# Fitting a helical minibinder to an ArsR family protein

A long, oily protein surface bordered by charges poses two problems: a binder must cover the nonpolar side chains closely, and it must suit the polar groups beside them. The target here, a bacterial regulatory protein of the ArsR family from Pseudomonadota, offers such a surface, with helices bearing leucines and aromatic rings among acidic and basic residues.

Target sequence: MVNNNSPQLDALFQALSDPTRRSMLQALARQPLKVGELAAPFRMSLAAASKHIKVLEGAGLIRREVEGRTHTCHLKAAPMHAGLEWIRHYERFWNSRLDALEALLEADDAAPSIAPPTPTPPASPKRRKRKNKE

The starting binder has 74 residues in two helices joined by a loop.

Starting sequence: DEDDDDEDSIEILYRILEELAKEFFEFTESMSEILEDLAETVSDAEDIISEFLSFRLRIYSRMFSILKKLKRKQ

Co-folded model of the target and the binder:
Amino acid sequence: MVNNNSPQLDALFQALSDPTRRSMLQALARQPLKVGELAAPFRMSLAAASKHIKVLEGAGLIRREVEGRTHTCHLKAAPMHAGLEWIRHYERFWNSRLDALEALLEADDAAPSIAPPTPTPPASPKRRKRKNKE
Amino acid sequence: DEDDDDEDSIEILYRILEELAKEFFEFTESMSEILEDLAETVSDAEDIISEFLSFRLRIYSRMFSILKKLKRKQ
Repeated sequence: MVNNNSPQLDALFQALSDPTRRSMLQALARQPLKVGELAAPFRMSLAAASKHIKVLEGAGLIRREVEGRTHTCHLKAAPMHAGLEWIRHYERFWNSRLDALEALLEADDAAPSIAPPTPTPPASPKRRKRKNKE
Repeated sequence: DEDDDDEDSIEILYRILEELAKEFFEFTESMSEILEDLAETVSDAEDIISEFLSFRLRIYSRMFSILKKLKRKQ
């Protein structure tokens, strides 16, 4: 029952779960961009763009170069180049969740009812949705 | 519904596995897109992509194993 959930891996997952932020990273993989340039394709305010950029920066996926009032965002490749360790950390997370599910399954096997289950579908089985919040 | 703990337990486990599989699929599709784009820019990413695909296969294999166990309990 080891639950090795790293806060850095949580931050990376949060950063990568939003399609706008993924598109921002793809753009930065091609070249460094100023905050305004990064925001322009998405038709968002500078405040909204700054929020996304802070999430990416907190996850270690970008660094910000400040020259006067100009902020230029650079993709940080180092977390991606250390991806073997990152993948192994995430694999432990998924295995831990499957271990817990399997343990529940084995415990239920000890004292199951023979009666067939009643079909009662949940209202919404999904927990994560990709929705525009406009 | 009535007080039927076994039916609720099995149905809940099935629902949890389904949600995990959907979350894992979405996560791995998103990561595949980013890794492929980065591999075109950062040429040394091929080992990371290979390990990511192996990781994906290992997790799906476990999910199938659990699904088989759930089907046997029904």

Every structure and binding outcome below is computed, and none is measured. Each variant is compared with its parent, the best design up to that point. Substitutions are always in the binder.

## Leu13 to Ser, Leu20 to Val

In the first helix, Leu13 rests against target Leu101, Leu104 and Leu105, while Leu20 meets target Trp94 and Arg97. Replacing both gives a predicted loss, so the starting design stays.

Val20 keeps both partners, but Ser13 only grazes the leucines and the binder shifts. A small polar side chain probably covers this oily patch poorly, though either substitution could contribute.

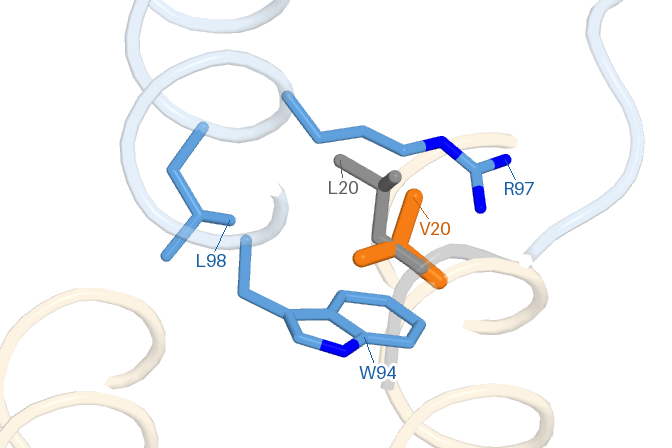
Leu20 to Val beside target Trp94, Arg97 and Leu98, with the old side chain gray, the new one orange and target residues blue. These views use one predicted model apiece and draw its polar contacts as dashes; the text counts only contacts that most of the models share.

## Glu7 to Leu, Ile10 to Ala

Glu7 has no lasting target contact, and Ile10 just brushes target Asp108. Predicted affinity is essentially unchanged, and the parent stays.

Neither new residue engages the target, which suggests that these positions contribute little.

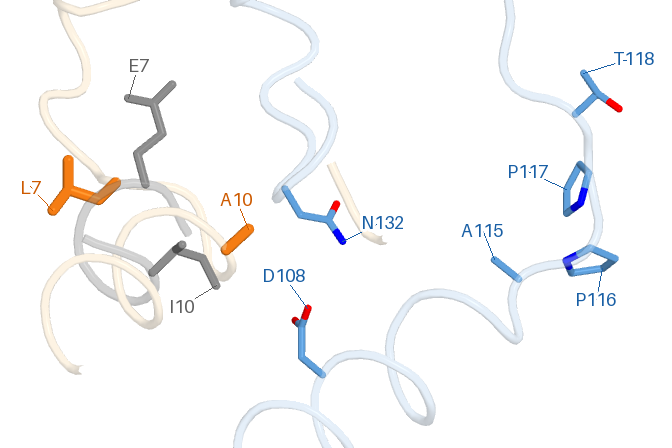
Glu7 to Leu and Ile10 to Ala, with target Asp108, Ala115, Pro116, Pro117 and Thr118.

## Glu26 to Gln, Met63 to His, Lys69 to Met

Binder Glu26 has no regular partner, and Met63 touches target Leu98. Lys69 lies against target Leu105 and forms salt bridges with Glu102 and Glu106. The variant comes out far behind in the prediction and is dropped.

No reliable binding arrangement emerges, so its contacts cannot be read. Losing a positive charge beside acids and putting polar histidine against leucine are both plausible costs.

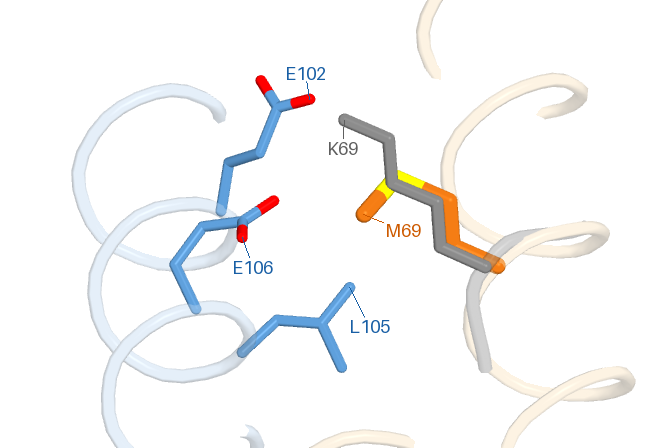
Lys69 to Met, superimposed on the parent complex near target Glu102, Leu105 and Glu106.

## Leu13 to Ala, Phe52 to Leu, Ile59 to Val

Leu13 covers its three target leucines, Phe52 grazes target Ile87, and Ile59 meets target Trp94 and Leu98. Shrinking all three is computed to be unfavorable, and the parent stays.

Ala13 and Val59 retain only glancing contacts, while Leu52 remains marginal. Both variants that shorten position 13 lose ground, consistent with a need for nonpolar bulk, although neither tests it alone.

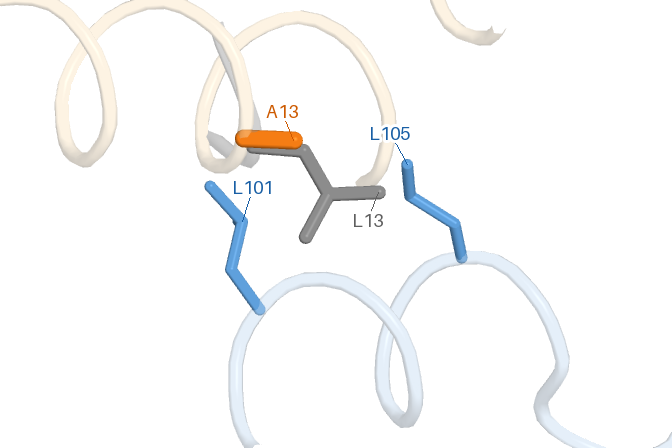
Leu13 to Ala, with target Leu101 and Leu105.

## Leu20 to Ile, Thr41 to Ile

Leu20 contacts target Trp94 and Arg97, while Thr41, at the end of the first helix, scarcely reaches target Ala29. The result is a large predicted gain, and this variant becomes the parent.

Ile20 adds target Leu98 to its partners. Ile41 settles against target Leu25, Gln26, Ala29 and Met80, and as the binder repositions, its Ile34 and Leu38 gain contacts too. Isoleucine keeps threonine's branched shape but trades the hydroxyl for an ethyl group, which likely suits this mostly nonpolar patch. The two substitutions share the credit.

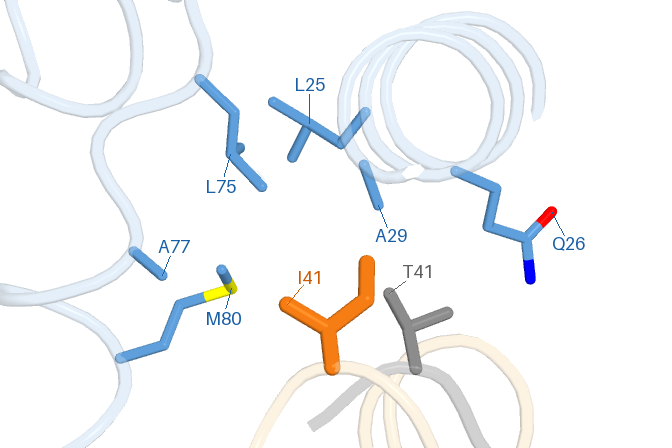
Thr41 to Ile among target Leu25, Gln26, Ala29, Leu75, Ala77 and Met80.

## Ser9 to Arg, Val42 to Phe, Ile48 to Leu

Ser9 grazes target Asp108, Val42 in the loop touches target Met80, and Ile48 in the second helix meets target Gly83 and Leu84. Predicted affinity falls, so none is kept.

Arg9 forms no salt bridge here, Leu48 adds target Met80 and Ile87, and Phe42 leaves Met80 for Leu75 and Ala78. Binder Phe27 and Ile34 lose contacts, so the bulky ring may be displacing the first helix.

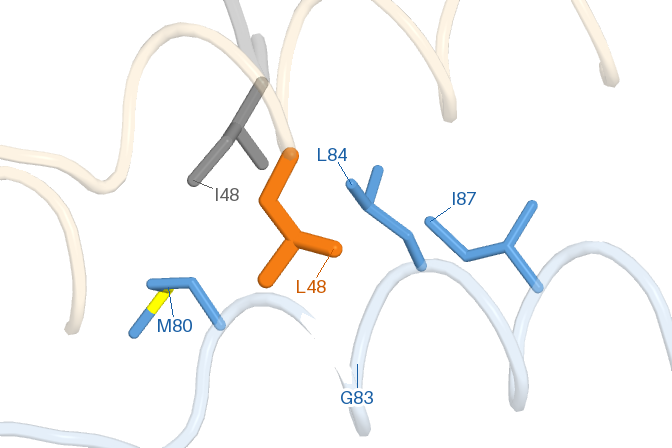
Ile48 to Leu, with target Met80, Gly83, Leu84 and Ile87.

## Ser30 to Lys, Asp44 to Glu, Asp47 to Arg

Ser30 lightly touches target Phe13 and Ser17, Asp44 has no steady partner, and Asp47 skims target Leu84. The prediction is about level, and the parent stays.

Lys30 lies along Phe13 and Ser17 and hydrogen-bonds to the Ser17 backbone, but brings its charge near target Arg22. Glu44 and Arg47 hold no contacts. Repulsion, or packing lost along the second helix, may offset the new bond.

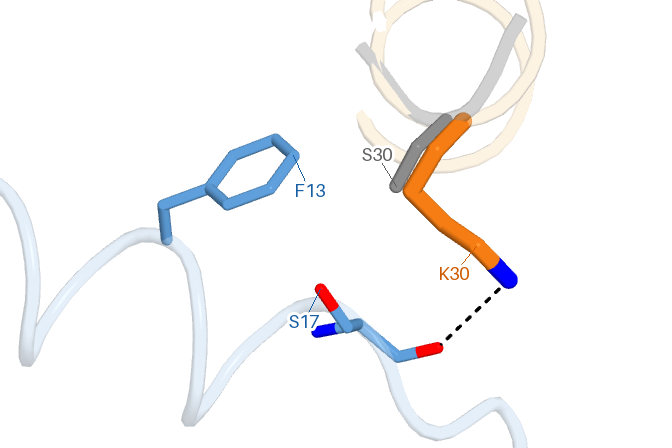
Ser30 to Lys beside target Phe13 and Ser17.

## Asp1 to Ser, Asp4 to Glu

Both aspartates sit at the binder's acidic N-terminus, without steady target contacts. Predicted affinity holds steady, and neither substitution is adopted.

The replacements also lack partners, as expected outside the interface.

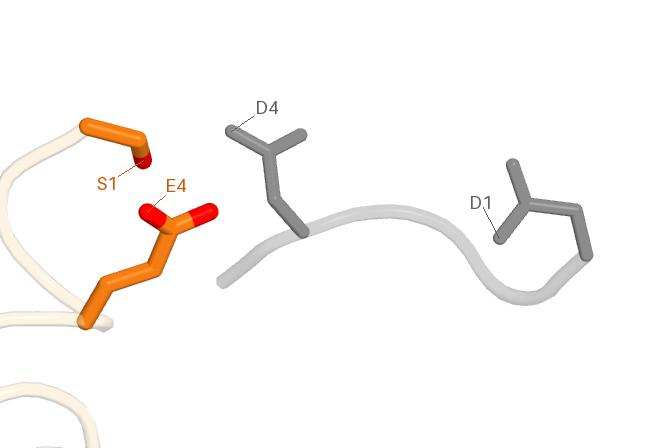
Asp1 to Ser and Asp4 to Glu, with no target residue near enough to draw.

## Ile34 to Leu, Val42 to Leu

Ile34 nestles among target Phe13, Leu16, Ser17, Arg22 and Trp86, and Val42 touches target Met80. These conservative substitutions bring a large predicted loss and are discarded.

Leu34 gains target Leu12 but gives up Ser17, Arg22 and Trp86, while Leu42 adds target Leu75. The binder moves, its Phe27 and Met31 leave target Phe13, and its Glu33 loses a salt bridge to Arg22. Branching at position 34 may matter, but enlarging position 42 has now accompanied two losses.

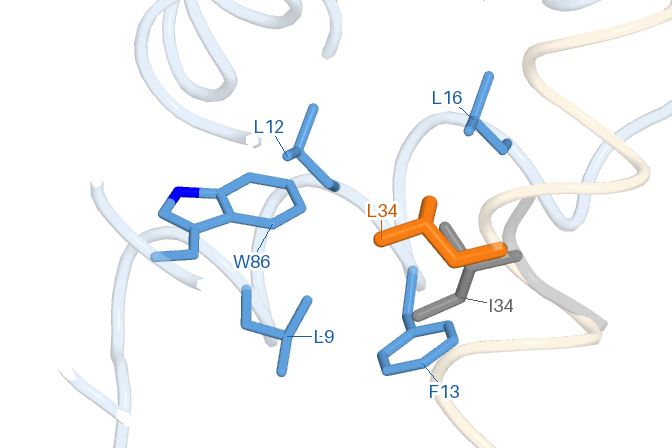
Ile34 to Leu among target Leu9, Leu12, Phe13, Leu16 and Trp86.

## Ser9 to Arg, Ser30 to Lys, Lys73 to Arg

The serines make only light contacts, Ser9 with target Asp108 and Ser30 with target Phe13 and Ser17. Lys73 touches target Leu105 and pairs with Asp109. This combination comes out ahead in the prediction and becomes the parent.

Arg9 now forms a salt bridge with Asp108, Lys30 repeats its backbone hydrogen bond, and Arg73 keeps the lysine's partners. Better charge pairing is a reasonable explanation. However, Arg9 and Lys30 each appeared earlier in variants that did not improve, so no single substitution can claim the gain.

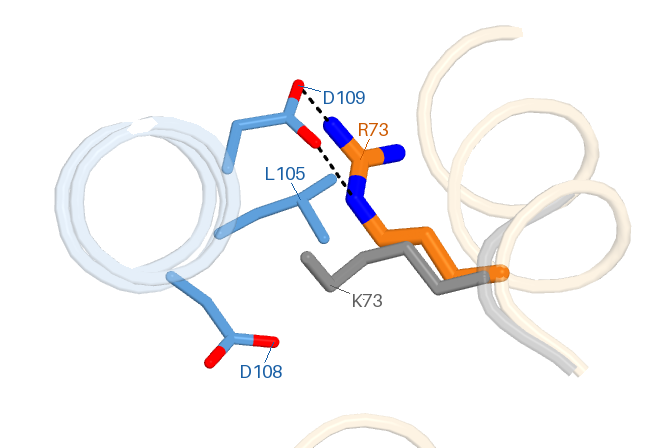
Lys73 to Arg, with target Leu105, Asp108 and Asp109.

## Leu17 to Ser, Asp37 to Gly

Leu17 contacts target Leu101. Asp37 forms a salt bridge with target Arg22 and a backbone hydrogen bond to Gln26. Predicted affinity falls sharply, and the parent is retained.

Both replacements merely graze those partners, and binder Leu13 and Ile20 also lose contacts. Nonpolar cover and a charge pair vanish together, and glycine may loosen the helix as well.

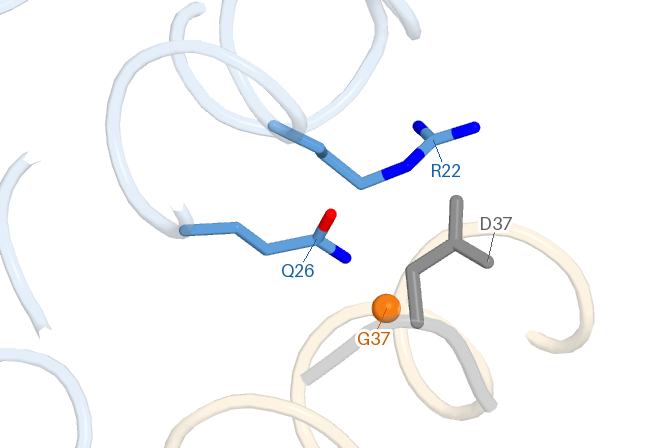
Asp37 to Gly beside target Arg22 and Gln26.

## Phe52 to Met, Leu70 to Lys

Phe52 sits at the fringe of target Ile87, while Leu70 leans on target Leu105. The pair is computed to be strongly unfavorable and is set aside.

Met52 engages Ile87 more fully, but Lys70 holds no target contact. Binder Leu13, Ile16 and Ile20 each lose a partner as the helices move. A charge at position 70 may disrupt the leucine cluster, though Met52 could also alter the fit.

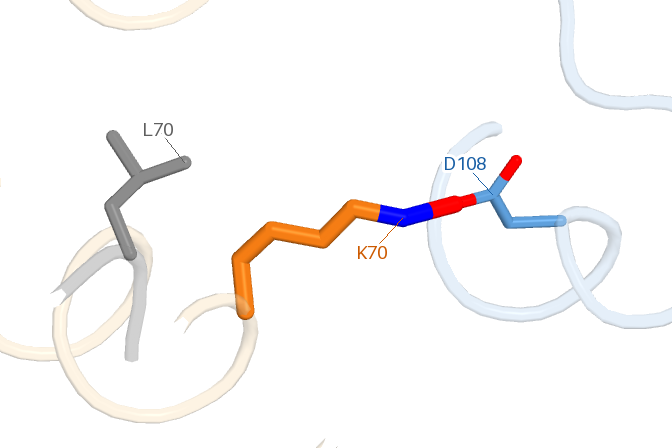
Leu70 to Lys, with target Asp108.

## Glu23 to Arg, Phe24 to Leu, Ile48 to Leu

Glu23 and Phe24 both touch target Trp94, and Glu23 also pairs with target Arg97. Ile48 meets target Gly83. There is no clear predicted change, so the parent stays.

Arg23 and Leu24 still contact Trp94, and Leu48 adds target Leu84 and Ile87. The lost salt bridge is either dispensable or balanced by extra packing.

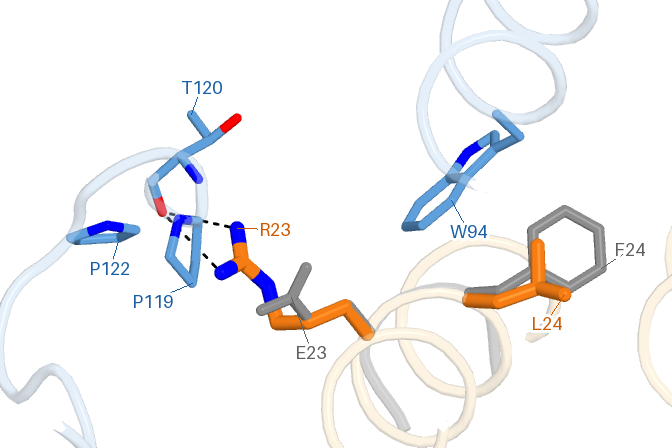
Glu23 to Arg and Phe24 to Leu, with target Trp94, Pro119, Thr120 and Pro122.

## Glu2 to Asn, Ile48 to Leu, Lys69 to Arg

Glu2 has no steady partner, Ile48 touches target Gly83, and Lys69 contacts target Leu105 while pairing with Glu102. The variant roughly ties with its parent in the prediction and is not adopted.

Asn2 remains unengaged, Leu48 adds target Ile87, and Arg69 adds a salt bridge to target Glu106. Extra contacts evidently need not improve predicted binding.

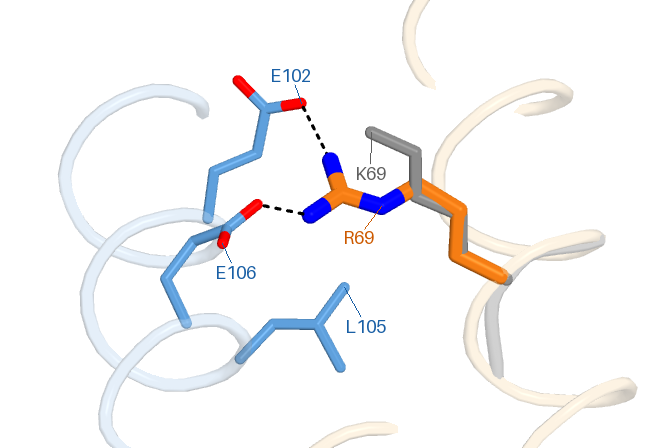
Lys69 to Arg beside target Glu102, Leu105 and Glu106.

## Glu2 to Asn, Lys69 to Arg

The unengaged Glu2 and the Lys69 beside target Glu102 and Leu105 change again, this time with Ile48 intact. Predicted affinity again stays level, leaving the parent in place.

Arg69 now pairs with target Glu102 and Asp109, so either basic residue seems to serve. Comparison with the previous variant suggests that leucine at position 48 is roughly neutral.

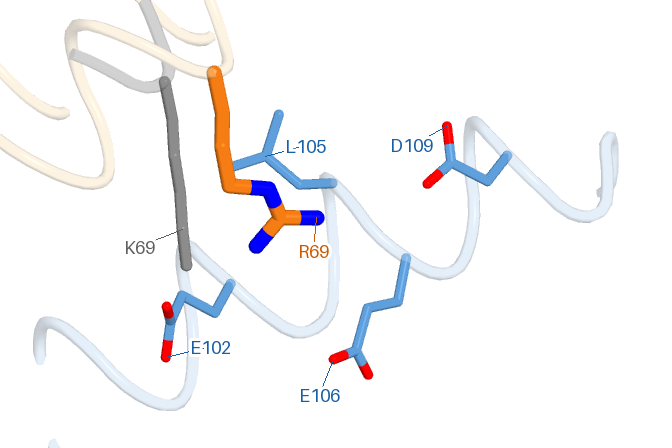
Lys69 to Arg, with target Glu102, Leu105, Glu106 and Asp109.

## Ile10 to Lys, Phe27 to Leu, Ile48 to Phe

Ile10 has no lasting contact, Phe27 touches target Phe13, Tyr90 and Trp94, and Ile48 meets target Gly83. A large predicted loss follows, and the variant is dropped.

Lys10 finds no partner, and Leu27 only brushes Trp94. Phe48 reaches target Phe13, Met80, Gly83 and Ile87, while binder Lys30 loses its hold on target Ser17. Removing a ring from the aromatic cluster is a likely cost, and crowding by Phe48 may add to it.

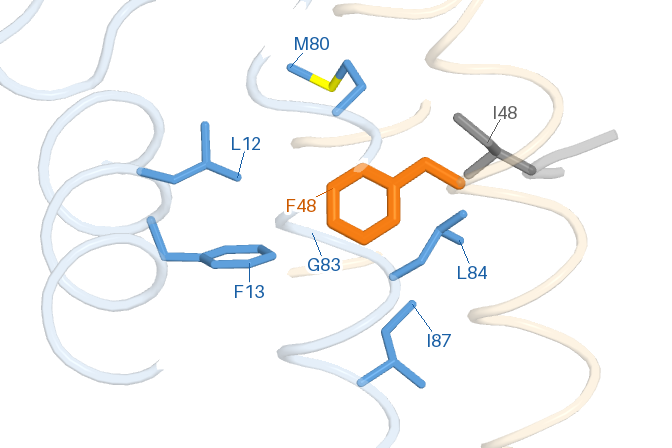
Ile48 to Phe among target Leu12, Phe13, Met80, Gly83, Leu84 and Ile87.

## Asp5 to Glu, Arg15 to Lys

Neither residue maintains a target contact in the parent. The prediction hardly moves, and the parent stays.

Both replacements keep their charge and remain unengaged, so little change is expected.

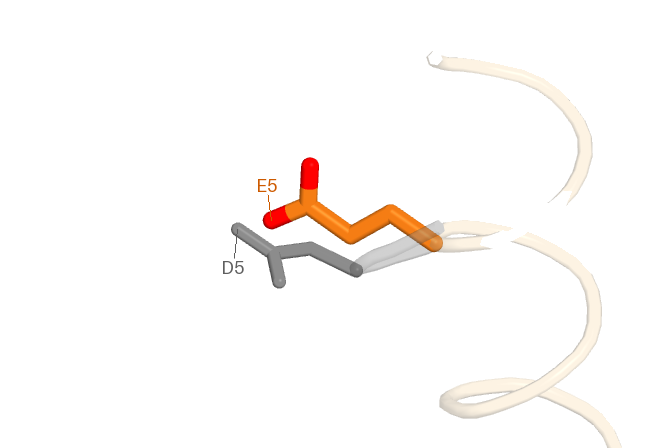
Asp5 to Glu, with no target residue close enough to show.

## The final design

The best design carries Ser9 to Arg, Leu20 to Ile, Ser30 to Lys, Thr41 to Ile and Lys73 to Arg. It comes out far ahead of the start in the prediction, with a confidently modelled interface.

Final sequence: DEDDDDEDRIEILYRILEEIAKEFFEFTEKMSEILEDLAEIVSDAEDIISEFLSFRLRIYSRMFSILKKLKRRQ

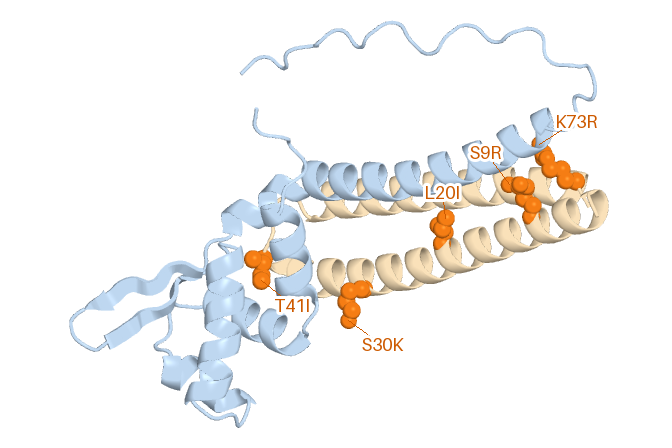
The final complex, with the target pale blue, the binder pale orange and side chains that differ from the start as orange spheres.

## What this target wants from a binder

The predictions favor continuous nonpolar cover, although substitutions were tested in groups and individual roles are inferred. Binder Leu13, Leu17, Ile20, Met63, Ile66 and Leu70 cover the target's leucine stripe from Leu98 to Leu105. Binder Phe27, Phe55 and Ile59 meet target Trp94 and its surroundings. Near the loop, the favored arrangement has binder Ile34 against target Phe13 and Trp86, Ile41 against Leu25 and Ala29, and a compact Val42 against Met80.

Along the edges, the predictions favor complementary charge: basic binder residues at 9, 62, 69 and 73 face target acids, while binder Glu33 and Asp37 face target Arg22. The first few binder residues appear tolerant.

The changes to avoid are those that accompany predicted losses: small or polar residues in the leucine stripe, a lost ring at 27, leucine at 34, extra bulk at 42, phenylalanine at 48, and removal of the charge at 37 or 69.